# Mutating a minibinder against TusD

The target is the sulfurtransferase complex subunit TusD, from Gammaproteobacteria.

Target sequence: MRFALLVTAAPDQEAAFLAWRFADAALAEGHEIVRVFFAGAGVAHGNLLSTPPRDETPLTARWQRLQEEHDIELVVCVAAALRRGVVDDLNARSWELPAANLAVGFLISGLGQLAEAQLEADRLVTFPG

Starting minibinder: MKEKELNGFPLIWKFDDNKTFTFKYKDEEIIVTVKPEDYEKIKKAFLENLEKEKSFEEIFINVLLL

A model of the two together, with the target as the first chain:
């Protein structure tokens, strides 16, 4: 079965943890995740500097592991990312910023990526924040 | 909306348009859109799993992977 995920919950919200657990379980059962789309406060998942004060592995790193193991597409909404200070190398150069902070394995793109995933997927699961 | 206590907290749910399931539990909201032909299967599985003493996470994952 093919799933699309929309995550607008911030990485410190319980819905964001459930989103990762769902993706991990779905992939372990042999399902497909067409795309995980992070928007609103959810764009913080793509910030490599997202470090929780307590340790367990941060959600950013958990998503990176899934991307590496299953080649799933992790997309961060461009408008929400720029407003919230999540930038890739191209945007950092374009705005003459001192650094980029997009975590490896994430892509910045527009809402068209969500729309395409929704048409391709059998189910859409939204984790609002 | 319907409501039932699950492990000491209200679980609130709504089924819409023969394809959309909305769940609220411990101030978390989750929205699922399925194909219309899957609606009755998922609805039935959710209600059956709700009768079992499982966590919301277990119910949610088990049902949505059907």
């Amino acid at each position: 079965m093919r799933f699309a995920l929309l995550v607008t919950a911030a990485p410190d919200q319980e819905a964001a943890f459930l989103a990762w657990r769902f993706a991990d379980a779905a992939l372990a059962e042999g399902h497909e995740i067409v795309r995980v789309f992070f928007a609103g406060a959810g764009v913080a998942h793509g910030n490599l500097l997202s470090t929780p004060p307590r340790d367990e592995t941060p959600l950013t790193a958990r998503w990176q592991r899934l991307q590496e193991e299953h080649d799933i597409e992790l997309v961060v909404c461009v408008a929400a990312a720029l407003r919230r200070g999540v930038v890739d190398d191209l945007n950092a150069r374009s705005w003459e910023l001192p650094a980029a902070n997009l975590a490896v394995g994430f892509l910045i793109s527009g809402l068209g990526q969500l729309a395409e995933a929704q048409l391709e997927a059998d189910r859409l699961v939204t984790f609002p924040g | 909306m319907k409501e039932k206590e699950l492990n000491g907290f209200p679980l609130i749910w709504k089924f819409d348009d023969n394809k959309t399931f909305t769940f609220k539990y411990k101030d978390e909201e989750i929205i699922v859109t399925v194909k219309p032909e899957d609606y009755e299967k998922i609805k039935k599985a959710f209600l059956e799993n709700l009768e079992k003493e499982k966590s919301f996470e277990e119910i949610f994952i088990n049902v949505l992977l059907l």

All structures here are computed rather than measured, as is every verdict on whether a mutation helps, harms or makes no difference.

## Candidate 1: valine in place of Ile30

On the binder's fourth strand, Ile30 rests against target Leu18 and Phe127. What does shortening it do?

Prediction: Predicted affinity rises, and this becomes the best design so far. Val30 keeps only the Phe127 contact, so the contacts alone do not explain the gain.

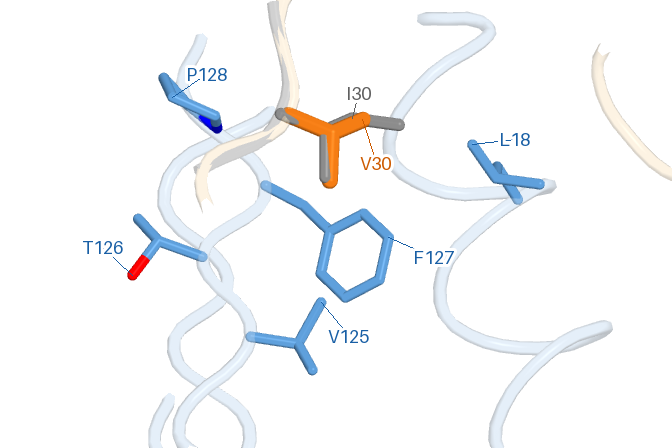
Valine (orange) in place of binder Ile30 (gray), with target residues including Leu18 and Phe127 in blue. Throughout, dashed lines are the polar contacts of just the one model drawn; a bond that most other predictions lack is treated as absent in the text.

## Candidate 2: asparagine in place of Asp38, glutamate in place of Phe56, aspartate in place of Glu57, methionine in place of Leu64

In the binder's helices, Asp38 and Glu57 form salt bridges with target Arg123 and Arg21. Target Leu18 meets Glu57 and grazes Phe56, while Leu64 touches target Phe22 and Val125. What if all four change?

Prediction: Computed affinity falls sharply. Positions 38, 56 and 57 lose steady contact, and Met64 leaves Val125. Losing both salt bridges plausibly contributes.

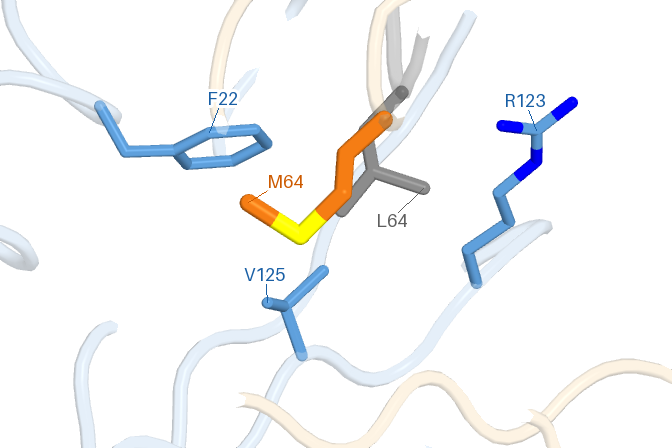
Methionine in place of binder Leu64, with target Phe22, Arg123 and Val125.

## Candidate 3: leucine in place of Ile31, valine in place of Ile42

Binder Ile31 pairs its strand backbone with target Thr126, and Ile42, in the first helix, leans on target Arg123. How do these mutations fare?

Prediction: The pair lowers predicted affinity. Leu31 keeps the backbone bond and reaches target Pro128, but Val42 only brushes Arg123, which may be the cost.

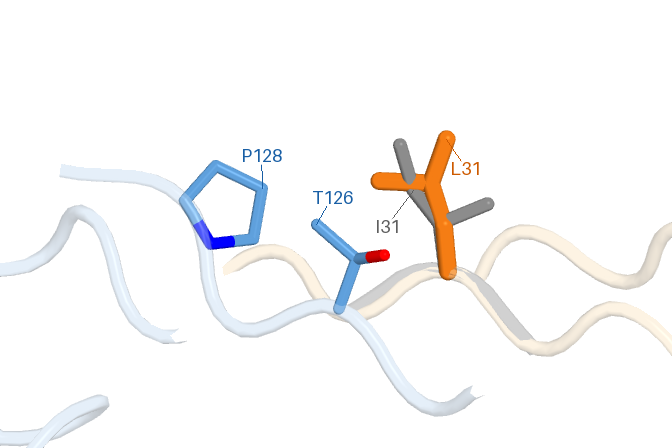
Leucine in place of binder Ile31, with target Thr126 and Pro128.

## Candidate 4: alanine in place of Val32, arginine in place of Lys41, tyrosine in place of Ile42, phenylalanine in place of Leu66

Binder strand residue Val32 touches target Val125. Lys41, Ile42 and the backbone of terminal Leu66 gather around target Arg123. What does reshaping this region do?

Prediction: Modelled affinity falls steeply, and no reliable bound arrangement emerges. Thinner strand packing or crowding around Arg123 could be responsible.

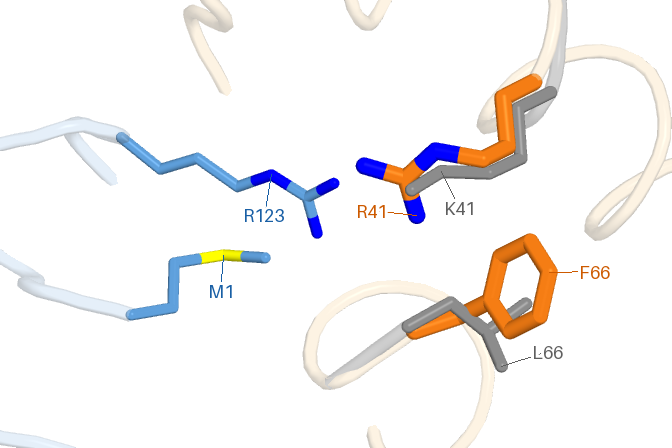
Phenylalanine and arginine in place of binder Leu66 and Lys41, with target Met1 and Arg123.

## Candidate 5: aspartate in place of Glu29, glutamine in place of Leu64

Binder strand residue Glu29 lies against target Pro128, and Leu64 against target Phe22 and Val125. What comes of shortening one and making the other polar?

Prediction: There is a large fall in predicted affinity. The Pro128 and Phe22 contacts remain, while Gln64 misses Val125. A polar amide may be poorly suited beside the Phe22 ring, though neither mutation is isolated.

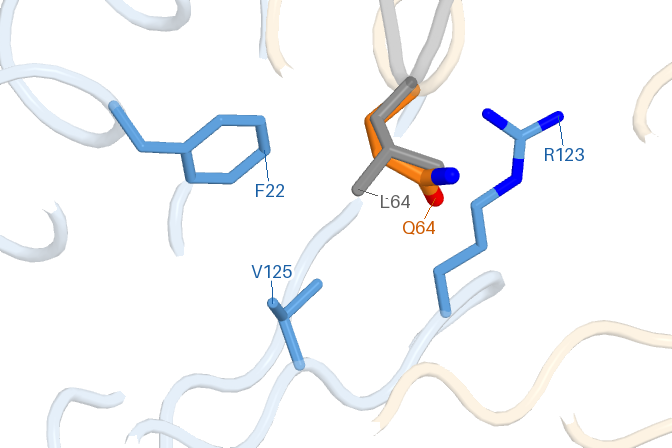
Glutamine in place of binder Leu64, with target Phe22, Arg123 and Val125.

## Candidate 6: tyrosine in place of Thr33, glutamate in place of Val34, tryptophan in place of Ile61, threonine in place of Leu65

Binder Thr33 pairs with target Leu124, and loop residue Val34 touches target Arg123. From the second helix, Ile61 meets target Arg21 and Phe22, and Leu65 meets target Phe3, Phe22, Ala25 and Ala26. How does the design respond?

Prediction: Expected affinity falls a long way, leaving the binder's placement uncertain. Tryptophan may crowd the helices and threonine may cover too little nonpolar surface, but the effects cannot be separated.

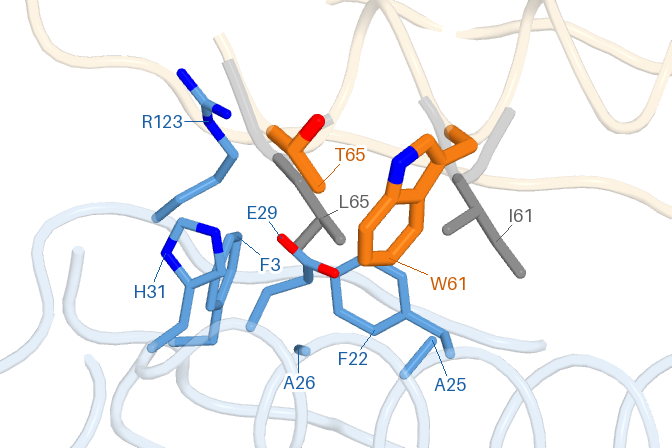
Threonine and tryptophan in place of binder Leu65 and Ile61, with target Phe3, Phe22, Ala25 and Ala26.

## Candidate 7: tyrosine in place of Leu64

Besides touching target Phe22 and Val125, binder Leu64 hydrogen-bonds through its backbone to target Arg123. What does an aromatic ring do here?

Prediction: Predicted affinity falls markedly. Tyr64 retains Phe22 and the backbone bond but not Val125, and binder Glu28 stops packing against target Ala15. The bulky, polar-tipped ring probably fits this space badly.

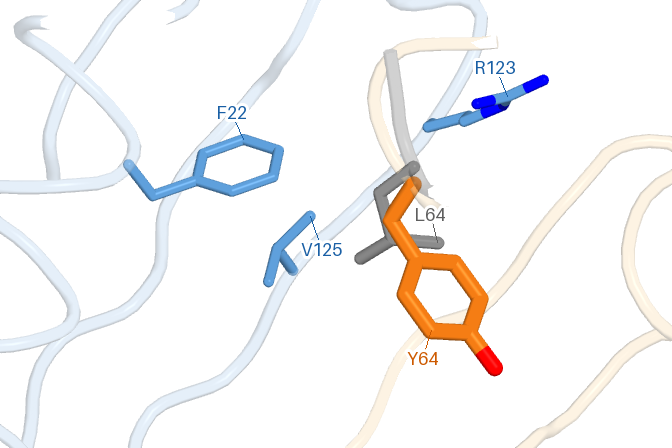
Tyrosine in place of binder Leu64, with target Phe22, Arg123 and Val125.

## Candidate 8: isoleucine in place of Val30, threonine in place of Ile31

Binder Val30 touches target Phe127, and Ile31 pairs with target Thr126. What if the original isoleucine returns beside a polar neighbour?

Prediction: Computed affinity falls heavily. Both interactions survive, although binder Glu29 leaves target Pro128. Undoing the first mutation likely explains some of the loss, and threonine may add to it.

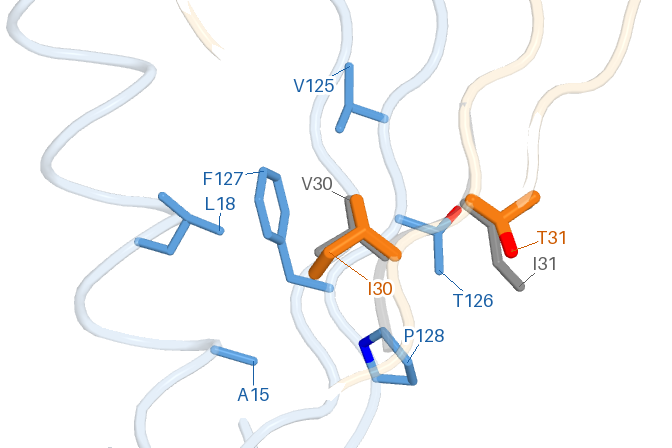
Isoleucine and threonine in place of binder Val30 and Ile31, with target Thr126, Phe127 and Pro128.

## Candidate 9: glutamate in place of Leu65

Binder Leu65 sits among target Phe3, Phe22, Ala25 and Ala26. What does a negative charge do there?

Prediction: This mutation alone brings a steep fall in predicted affinity, with no dependable complex. The likely cause is the cost of stripping water from a carboxylate among nonpolar side chains.

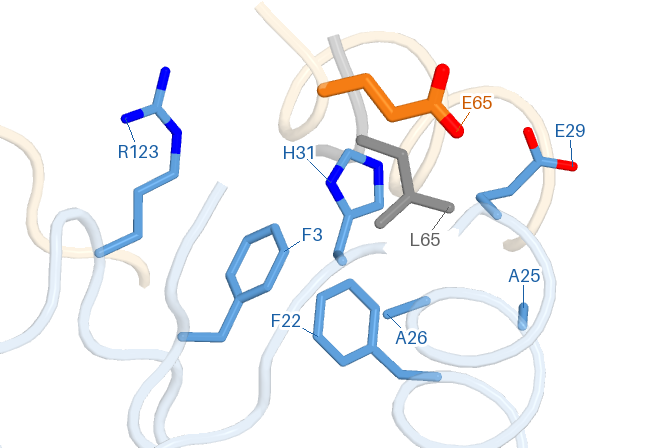
Glutamate in place of binder Leu65, with target Phe3, Phe22, Ala25 and Ala26.

## Candidate 10: methionine in place of Glu29, leucine in place of Ile31

Binder Glu29 contacts target Pro128, while Ile31 bonds to the backbone of target Thr126. How do two nonpolar replacements compare?

Prediction: Predicted affinity holds about level, and candidate 1 remains the best design so far. Both new residues touch Pro128, and the backbone bond persists. This hints that Val42, more than Leu31, hurt candidate 3.

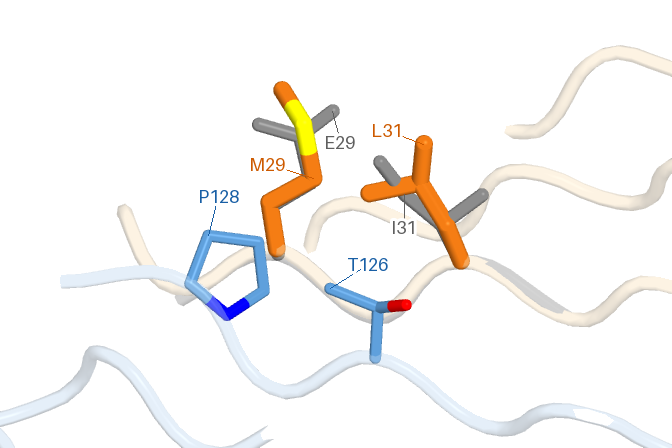
Leucine and methionine in place of binder Ile31 and Glu29, with target Thr126 and Pro128.

## Candidate 11: tryptophan in place of Glu29, glutamine in place of Lys35 and Leu66, glutamate in place of Val63

Binder Glu29 touches target Pro128, and loop residue Lys35 forms a salt bridge with target Asp122. Helical Val63 grazes target Arg123, which bonds to Leu66's backbone. What follows from replacing them?

Prediction: Modelled affinity falls greatly, and the binder cannot be placed with confidence. Removing the charge partner of Asp122 is one possible cause.

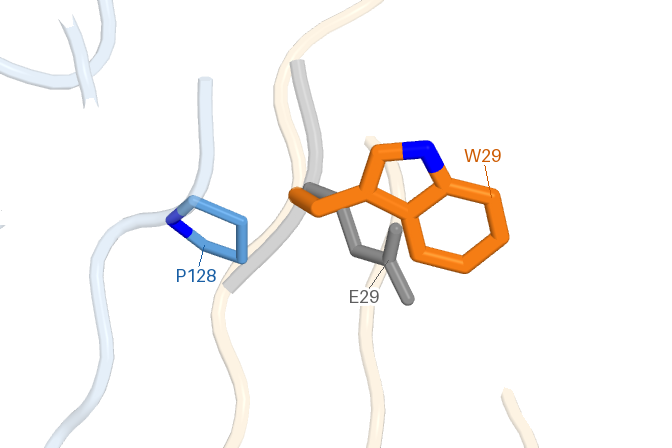
Tryptophan in place of binder Glu29, with target Pro128.

## Candidate 12: arginine in place of Glu28, asparagine in place of Val30, leucine in place of Lys35, glutamine in place of Phe60

Binder strand residue Glu28 meets target Glu14 and Ala15, and Lys35 pairs with target Asp122. Val30 and helical Phe60 share target Phe127, with Phe60 also touching target Leu18 and Phe22. Where does this combination lead?

Prediction: Expected affinity falls sharply, with no trustworthy bound structure. Polar amides at 30 and 60 plausibly disrupt the hydrophobic cluster around Phe127.

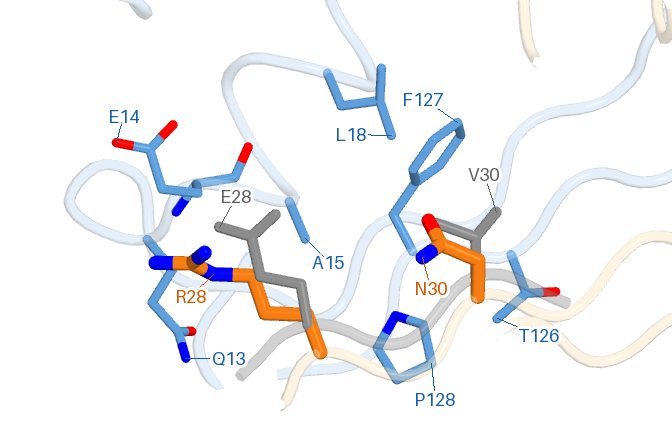
Arginine and asparagine in place of binder Glu28 and Val30, overlaid on the earlier design's pose, with target Glu14, Ala15 and Phe127.

## Candidate 13: threonine in place of Val30, glutamine in place of Lys41, leucine in place of Glu57, methionine in place of Leu65

Binder Val30 touches target Phe127, Lys41 lies near like-charged target Arg123, Glu57 bridges to target Arg21, and Leu65 occupies the patch around target Phe3. What is the net effect?

Prediction: Predicted affinity falls substantially. Met65 additionally reaches target Glu29 and His31, and Thr30 keeps Phe127. However, Gln41 has no steady contact, the Arg21 bridge disappears, and binder Phe60 and Ile61 leave target Leu18 and Arg21 respectively. A looser helix may outweigh methionine's reach.

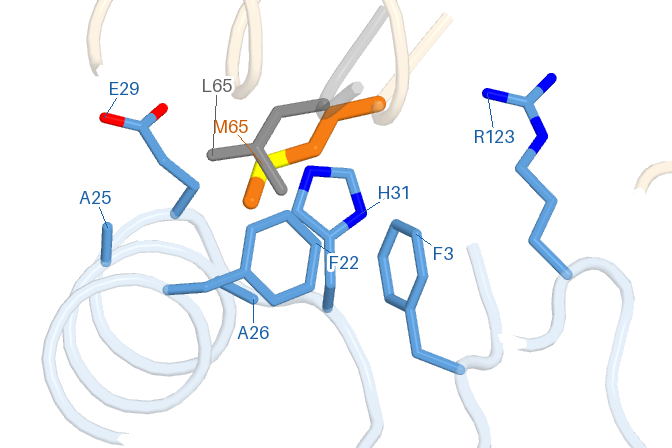
Methionine in place of binder Leu65, with target Phe3, Phe22, Glu29 and His31.

## Candidate 14: glutamine in place of Glu29, glutamate in place of Leu65

Binder Glu29 rests on target Pro128, and Leu65 on target Phe3, Phe22, Ala25 and Ala26. What if the charge moves from the first site to the second?

Prediction: Computed affinity falls far, and no convincing complex forms. Glu65 did this alone, making it the probable cause.

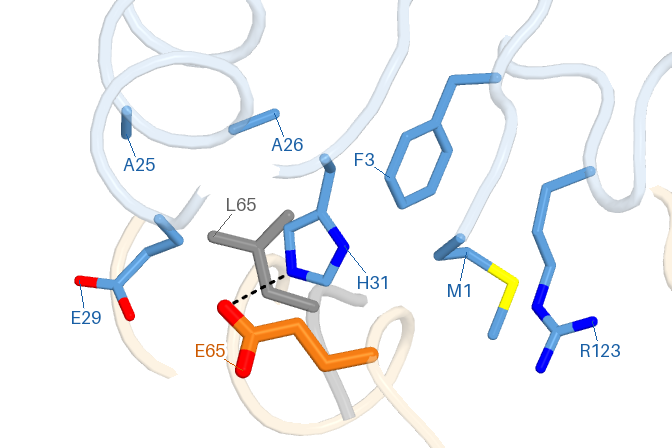
Glutamate in place of binder Leu65, with target Phe3, Ala25 and Ala26.

## Candidate 15: asparagine in place of Glu28, valine in place of Leu64

Binder Glu28 sits against like-charged target Glu14 and bonds to the backbone of target Ala15. Leu64 touches target Phe22 and Val125. How do smaller residues fare?

Prediction: Predicted affinity rises, and both mutations join Val30 in the best design so far. Asn28 keeps the Ala15 bond, presumably without the repulsion. Val64 keeps Phe22 but loses Val125, suggesting that contact is dispensable. Neither mutation can be credited alone.

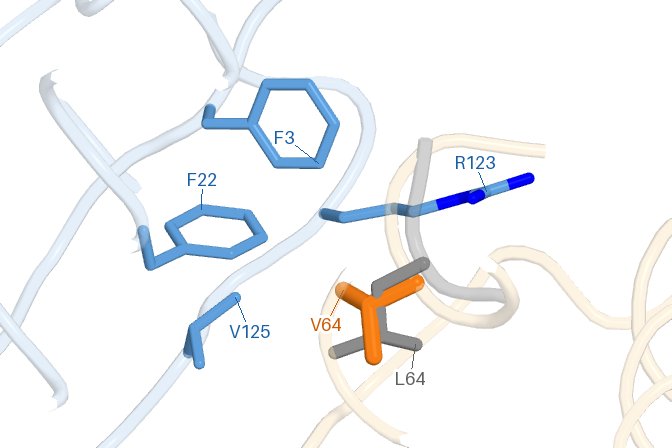
Valine in place of binder Leu64, with target Phe3, Phe22, Arg123 and Val125.

## Candidate 16: arginine in place of Lys26, isoleucine in place of Asn28, glutamine in place of Thr33, aspartate in place of Glu51

Binder loop residue Lys26 grazes target Glu14, Asn28 meets target Glu14 and Ala15, and Thr33 pairs with target Leu124. Helical Glu51 has no steady target contact. What do these mutations bring?

Prediction: Modelled affinity rises, and all four are kept. Arg26 forms a salt bridge with Glu14, Ile28 trades the hydrogen bond for packing against target Glu14, Ala15 and Leu18, and Gln33 adds packing against Leu124. Asp51 stays uninvolved. Together the gains seem to outweigh binder Glu57 losing its bridge to target Arg21 and Phe60 leaving target Val125.

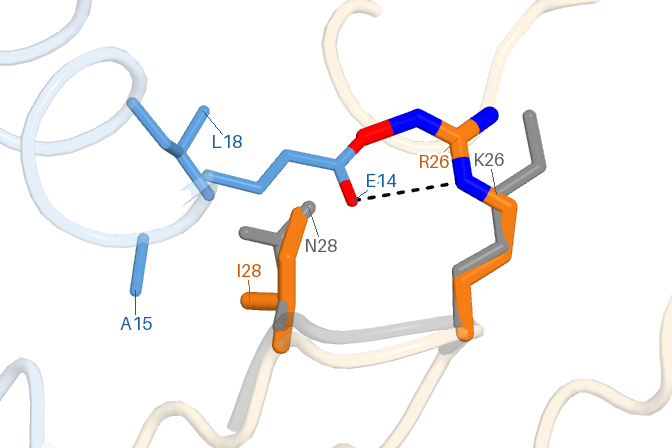
Isoleucine and arginine in place of binder Asn28 and Lys26, with target Glu14, Ala15 and Leu18.

## What does TusD want from a binder?

The best design overall is candidate 16, carrying Arg26, Ile28, Val30, Gln33, Asp51 and Val64. Its interface is confidently modelled, and its predicted affinity is far above the start's.

Final sequence: MKEKELNGFPLIWKFDDNKTFTFKYRDIEVIVQVKPEDYEKIKKAFLENLDKEKSFEEIFINVVLL

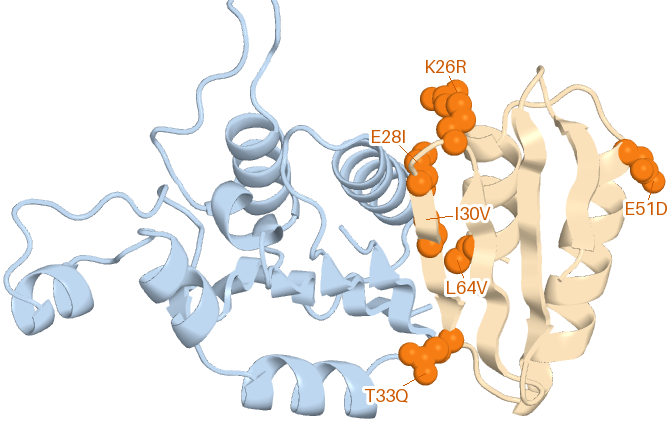
The final complex, with the target pale blue, the binder pale orange and side chains that differ from the start as orange spheres.

The predictions favor a binder strand whose backbone pairs with target Thr126 and Leu124 through positions 31 and 33, with valines at 30 and 32 against target Phe127 and Val125. Alongside it, they favor a hydrophobic helix face: Phe60, Ile61, valine or leucine at 64, and Leu65, all around target Phe22.

At the edges, the evidence comes from combined mutations. It favors a positive residue at 26 and an uncharged one at 28 near target Glu14, and keeping binder Lys35 and Asp38 opposite target Asp122 and Arg123.

The predictions argue most clearly against glutamate at 65 and tyrosine at 64. More tentatively, they disfavor polar side chains at 30, 60 and 64, and removing several salt bridges at once.